Scientist: The target is a response regulator transcription factor from a Chthoniobacterales bacterium, possibly just one domain of it: MRVLIADDERAFATTFADLLRSCGHEVVDVVFSGLDAIRSYHRHRPDVVLMDFNMARLNGLTACRNILSSDPAGRIIFLTGVSNAADLDPLLSGAIASLRKPIKVQELEDVLRNLQGGPAAPAQADGK

The starting binder is a nanobody: EVQLVESGGGLVQAGGSLRLSCVASGIDISNDALAWYRQPPGNERDWVATIFEEDAVYADSVKGRFTVSRDNAKNTLYLQMNSLEPEDTATYYCWDTNYRIWGQGTLVTVSS

Folding the sequences together gives this model.
């Protein structure tokens, strides 16, 4: 899969990108702010975005909503600590999943495989 | 109650300039992420630019030609468009990410 990583913890983002590459994914970009995530999404049109929820400048929820307003088919997976999951609800955020840090590569691969395996019903609402 | 109203569109020759405005009412946009989008005739809306606080990011197709800014005292978002090309012809919309609302749009036509 072509993956965009947006996480302002630079060491984590860089290391996780290397792990994903070792698993055969293409990391199209690694960015460190919500604003850069928006720009990079439109530039690269990735298959999936791994978005840190808590980023400085512009948080992941706001970046997610911005991206999905122009691309309702966009696939965003939040990366979160142990915080309240209410803001991560797909009905509220539009993201397709959330993963808790520290993230195991197999856990991410399972989520991505389920997306590729043909879900029983579309997870997206038609956002027009 | 809450609305965004775009203005400043019109007909302009290639190489020309326009400044679009988006005036917010019923909300205070000072702490919001704001964006410009455009919808070319017969196509989907394309992202143009997003501004948050003093920082902005732009689509590659407009970088260096377009500048987004805001005036919080006037509750207004601006788009300065320079070196306009026929491909910039579109209806331009402003959007507030926090309230998830669109304006009505303003048509920009760039003639060759």
């Amino acid at each position: 899969m072509r993956v965009l990583i947006a996480d302002d913890e630079r060491a984590f983002a860089t290391t996780f990108a290397d792990l994903l590459r070792s698993c055969g994914h293409e990391v199209v970009d690694v960015v460190f702010s919500g604003l850069d995530a928006i720009r990079s999404y439109h530039r690269h049109r990735p298959d999936v975005v791994l978005m840190d929820f808590n980023m400085a400048r512009l948080n992941g929820l706001t970046a997610c909503r911005n991206i999905l307003s122009s691309d309702p088919a966009g696939r965003i997976i939040f990366l979160t600590g142990v915080s309240n999951a209410a803001d991560l609800d797909p009905l509220l955020s539009g993201a397709i999943a959330s993963l808790r840090k520290p993230i195991k590569v197999q856990e991410l691969e399972d989520v991505l495989r389920n997306l590729q395996g043909g879900p029983a019903a579309p997870a997206q609402a038609d956002g027009k | 109650e809450v609305q965004l109203v775009e203005s400043g569109g019109g007909l302009v020759q290639a190489g020309g300039s326009l400044r679009l405005s988006c005036v917010a009412s019923g909300i205070d946009i000072s702490n919001d992420a704001l964006a410009w989008y455009r919808q070319p005739p017969g196509n989907e809306r394309d992202w143009v630019a997003t501004i948050f606080e003093e920082d902005a990011v732009y689509a590659d197709s407009v970088k260096g030609r377009f500048t987004v800014s805001r005036d919080n005292a006037k509750n207004t978002l601006y788009l300065q468009m320079n070196s306009l090309e026929p491909e910039d012809t579109a209806t331009y919309y402003c959007w507030d990410t926090n309230y998830r609302i669109w304006g009505q749009g303003t048509l920009v036509t760039v003639s060759s």

How does it sit on the target?

Colleague: Every structure and outcome here is a computed prediction, plausible but untested by experiment. Numbering is sequential along each chain, with no antibody scheme.

The nanobody lays its framework and CDR loops against a mostly helical surface. From CDR2, T50, F52 and V57 gather around target L35. Framework W47 rests against target I38, R39 and H42, while Y37 hydrogen-bonds to target N66 and S69. In CDR3, W95 also meets N66 and S69, and T97 touches target T62. Binder D55 and D60 form salt bridges with target R57 and R43, respectively.

Scientist: What does F52Y do in CDR2?

Colleague: It is predicted to be tolerated, without benefit. Tyrosine lies against target L35, R57 and L58 as phenylalanine does. Binder T50 gains a hydrogen bond to target N66, while Y37 loses its bond to target S69. The parent, meaning the best design so far, stays the same.

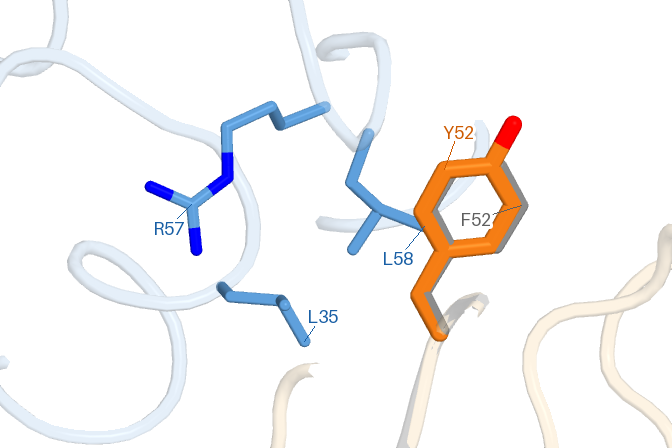
F52Y beside target L35, R57 and L58, with the old side chain gray, the new one orange and target residues blue. Here and below, any dashes link polar atoms that lie close in one sampled model; the text goes by what most predictions agree on, which may be fewer bonds.

Scientist: And V57L, further along CDR2?

Colleague: That is expected to hurt badly. Valine fits against target L35 and R39, but the leucine variant has no reliable placement on the target. Its longer side chain may crowd the site.

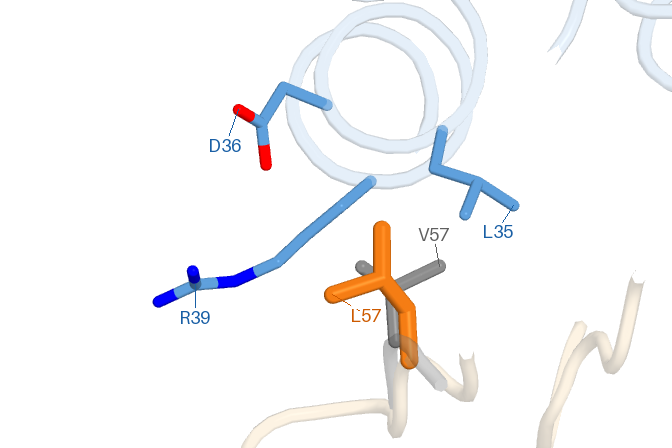
V57L with target L35, D36 and R39.

Scientist: What about T50S, also in CDR2?

Colleague: It is predicted to be damaging. Threonine touches target L35, and serine lacks its methyl group. Losing nonpolar surface could be the cause, though the variant's pose is too uncertain to tell.

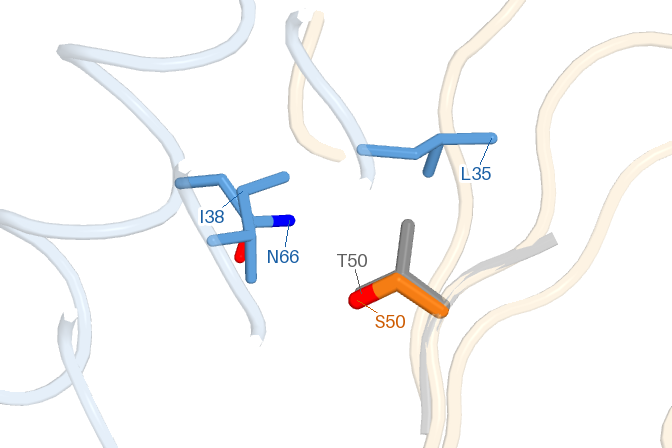
T50S with target L35, I38 and N66.

Scientist: And T50I?

Colleague: This edit is predicted to be harmless. Isoleucine keeps the contact with target L35 and also reaches I38, but the added packing brings no clear gain, so threonine stays.

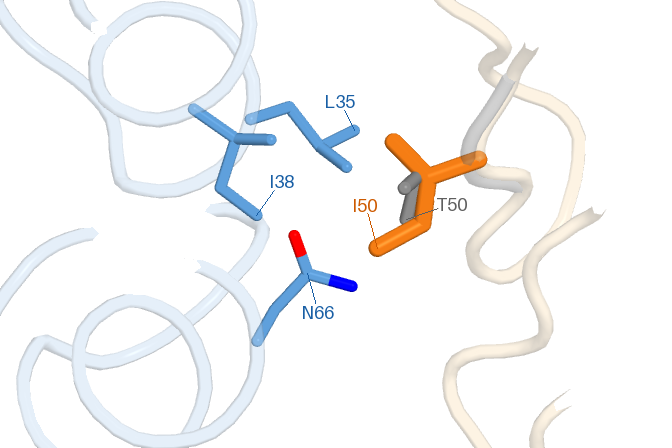
T50I with target L35, I38 and N66.

Scientist: How does A33T in CDR1 fare?

Colleague: Affinity is expected to stay about level. Alanine only grazes target L58 and T62, whereas threonine settles against them. There seems to be room for a slightly larger residue, but the edit is not kept.

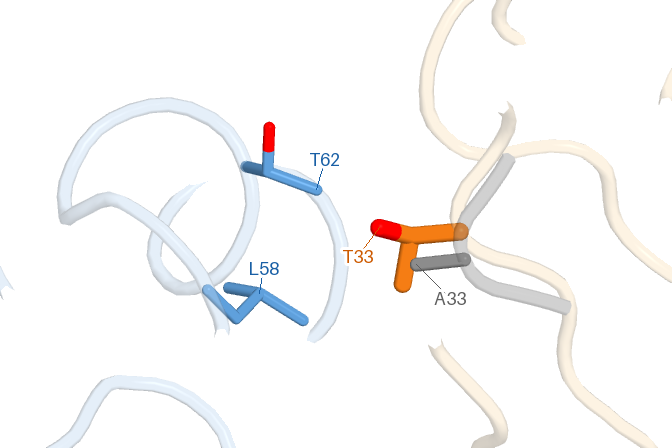
A33T with target L58 and T62.

Scientist: What happens with V57E?

Colleague: It is expected to reduce affinity. Glutamate might seem a natural partner for target R39, yet no dependable pose emerges. Valine also covers target L35, where a charged group is probably a poor substitute.

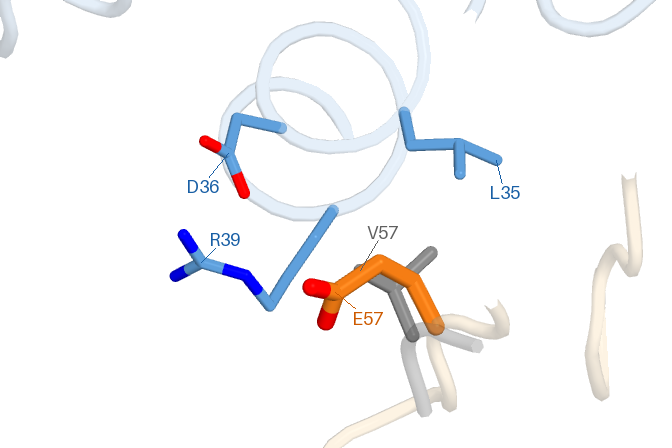
V57E with target L35, D36 and R39.

Scientist: And F52D?

Colleague: That is predicted to be advantageous, and the variant becomes the parent. Aspartate still touches target L35 and L58 but gives up the ring's contact with R57. Binder T50 gains a hydrogen bond to target N66, and binder T97 now leans on N66 too. A smaller, negative residue may suit this arginine-rich surface, although D52 shows no salt bridge.

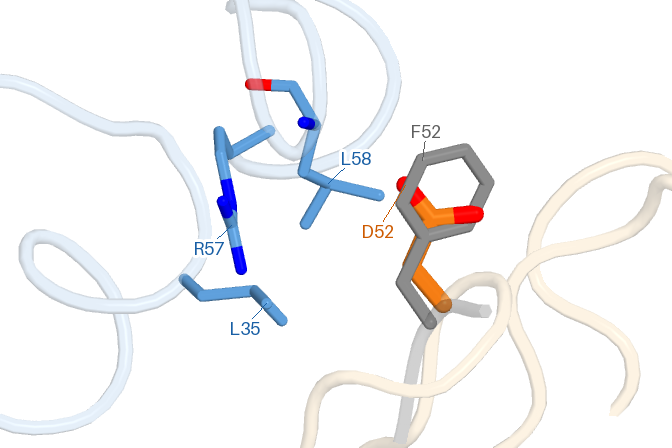
F52D with target L35, R57 and L58.

Scientist: With D52 in place, what does T50I do?

Colleague: Now it is predicted to be harmful. In this parent, threonine touches target L35 and I38 and hydrogen-bonds to N66. Isoleucine's side chain cannot make that bond, and the variant's position is uncertain. That may be why an edit tolerated earlier has a cost here.

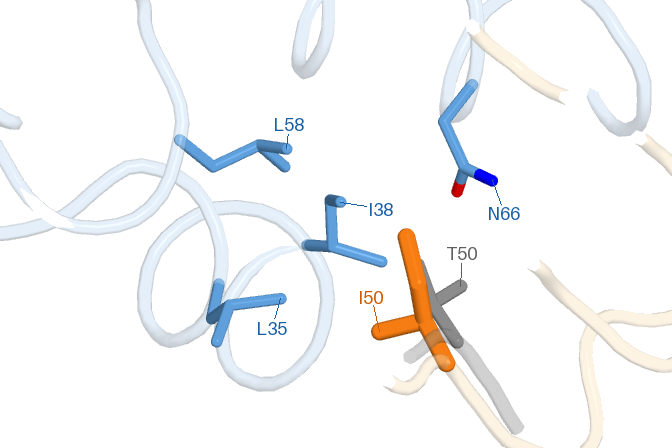
T50I with target L35, I38, L58 and N66.

Scientist: What about A33F?

Colleague: A large drop in affinity is expected, with no convincing bound arrangement. The space beside target L58 and T62, which alanine hardly reaches, accepts threonine in the starting design but is probably too tight for a ring.

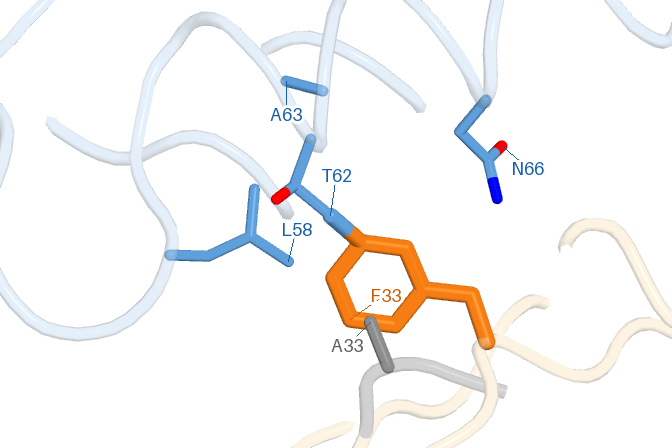
A33F with target L58, T62, A63 and N66.

Scientist: And T50S on this parent?

Colleague: It is predicted to be severely damaging, and the variant cannot be placed with confidence. Serine retains a hydroxyl that could bond to target N66, but lacks the methyl that likely helps against L35 and I38. Threonine seems to suit this parent by offering both.

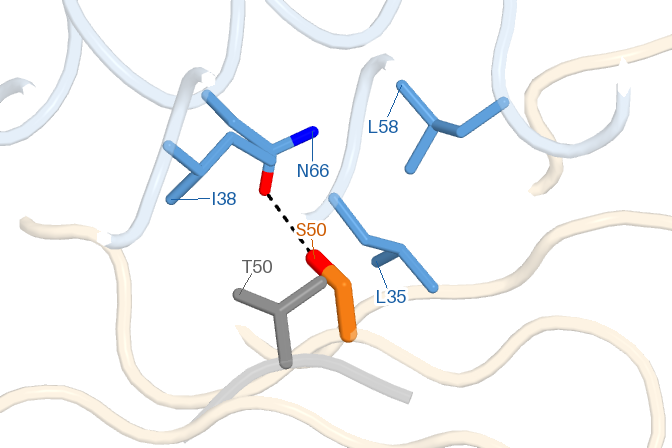
T50S with target L35, I38, L58 and N66.

Scientist: What does I29L do in CDR1?

Colleague: It is predicted to be harmless, and is not carried forward. Neither side chain makes lasting contact with the target, which fits the lack of change.

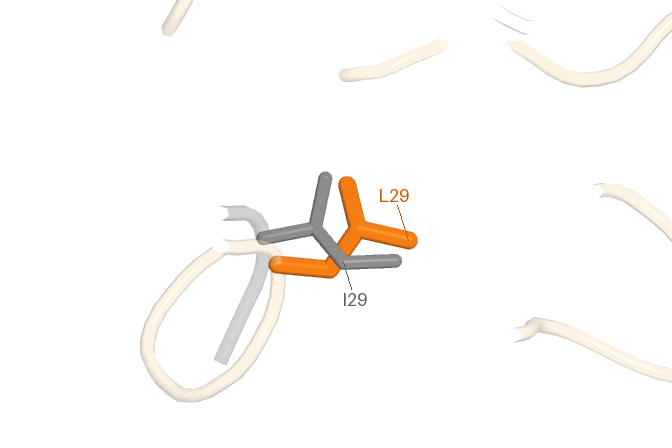
I29L, with no target residue near enough to draw.

Scientist: And A35H, at the end of CDR1?

Colleague: That is expected to hurt. Alanine just brushes target N66, while histidine presses against it and forms a hydrogen bond. Binder W95 also gains contact with target R65, and binder R100 bonds to the backbone of target L92, though T97 loses its hold on N66. These mostly added contacts do not explain the result, and alanine stays.

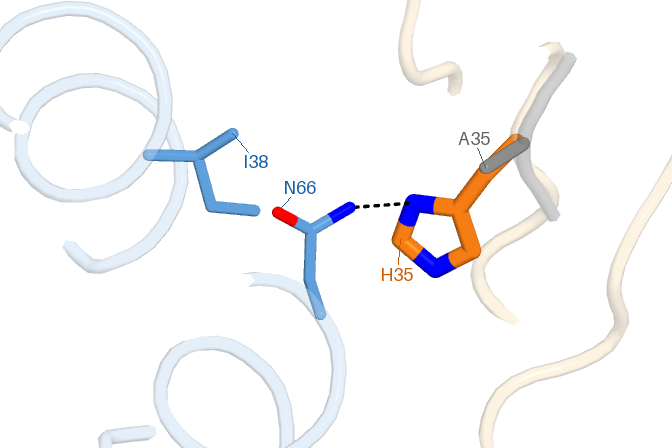
A35H with target I38 and N66.

Scientist: How about V57Q?

Colleague: It is predicted to be very harmful. Valine's fit against target L35 and R39 gives way to an unreliable pose. Since nonpolar, charged and neutral polar replacements all do worse, valine's short, branched shape is probably what counts.

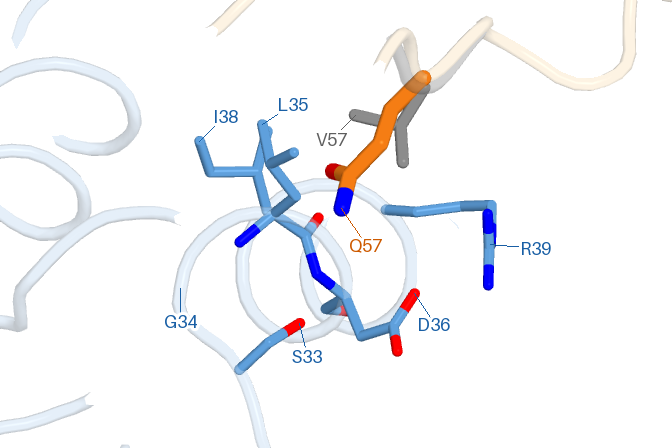
V57Q, laid onto the parent's pose, with target residues including L35, D36, I38 and R39.

Scientist: What does W95Q do in CDR3?

Colleague: It is expected to enhance affinity, so it joins D52 in the parent. Tryptophan rests on target S69, whereas glutamine hydrogen-bonds to it. Binder Y37 meanwhile trades its own bond to S69 for packing. An amide plausibly suits this small polar residue better than a bulky ring does.

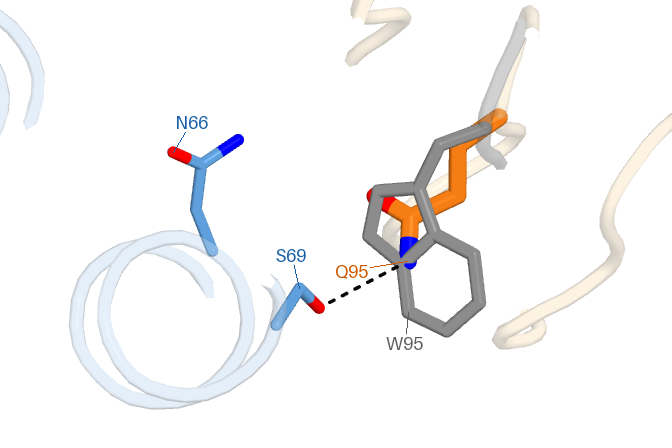
W95Q with target N66 and S69.

Scientist: And T97I, in the same loop?

Colleague: That is predicted to be helpful and is carried forward. Both side chains lie against target T62, R65 and N66, so the contacts alone do not explain the gain. Isoleucine may cover their nonpolar portions more fully.

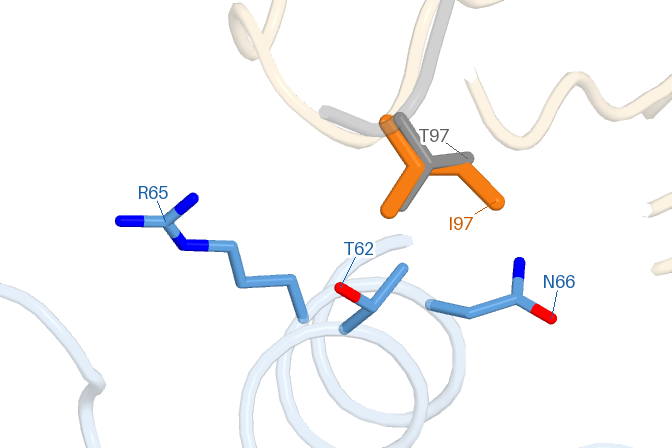
T97I with target T62, R65 and N66.

Scientist: What about A56S in CDR2?

Colleague: It is predicted to be tolerated, leaving the parent as it is. Alanine has no consistent contact, and serine only skims target L35, apparently too lightly to matter.

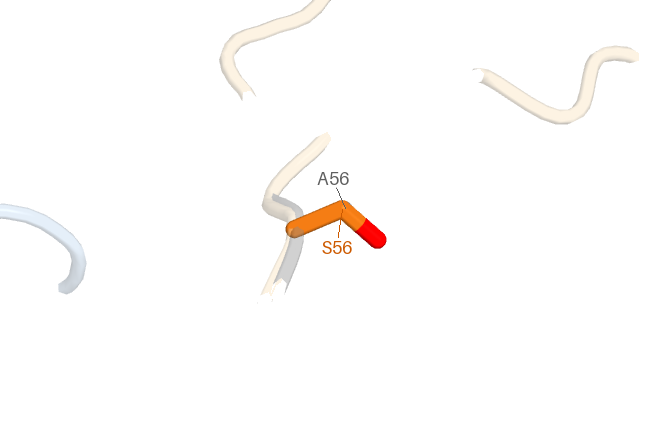
A56S, with no target residue close enough to show.

Scientist: And Q95L?

Colleague: Reduced affinity is expected, so glutamine stays. Leucine loses the hydrogen bond to target S69 and scarcely reaches it. Together with tryptophan's result, this suggests that the position benefits from a polar partner for S69.

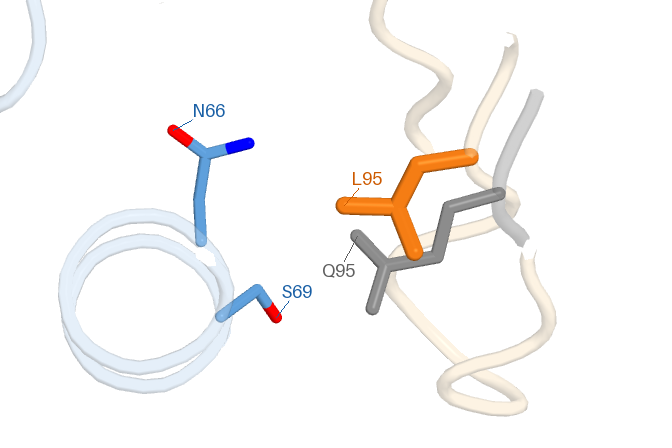
Q95L with target N66 and S69.

Scientist: Which design is best overall?

Colleague: The one carrying F52D, W95Q and T97I: EVQLVESGGGLVQAGGSLRLSCVASGIDISNDALAWYRQPPGNERDWVATIDEEDAVYADSVKGRFTVSRDNAKNTLYLQMNSLEPEDTATYYCQDINYRIWGQGTLVTVSS

It is expected to bind far better than the starting design, though its modelled interface is only moderately certain.

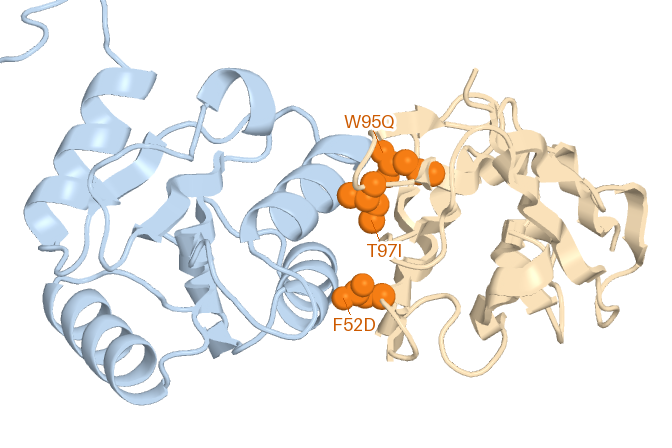
The final complex, with the target pale blue, the binder pale orange and the side chains from F52D, W95Q and T97I as orange spheres.

Scientist: So what does this target want from a binder?

Colleague: Around target L35, the predictions favor compact binder side chains: valine at 57, aspartate over an aromatic ring at 52, and threonine at 50, which combines packing with a hydrogen bond to target N66. Along the helix from target T62 to S70, they favor nonpolar isoleucine at binder position 97 and hydrogen-bonding glutamine at 95. Binder Y37, W47 and W102, with the D55 and D60 salt bridges, also carry the modelled interface, though no variant tests them.

The predictions argue against longer side chains at binder position 57, serine or isoleucine at 50 alongside D52, rings in place of the alanines at 33 and 35, and leucine at 95. Extra contacts alone do not ensure a predicted gain, and an edit tolerated in one parent can hurt in another.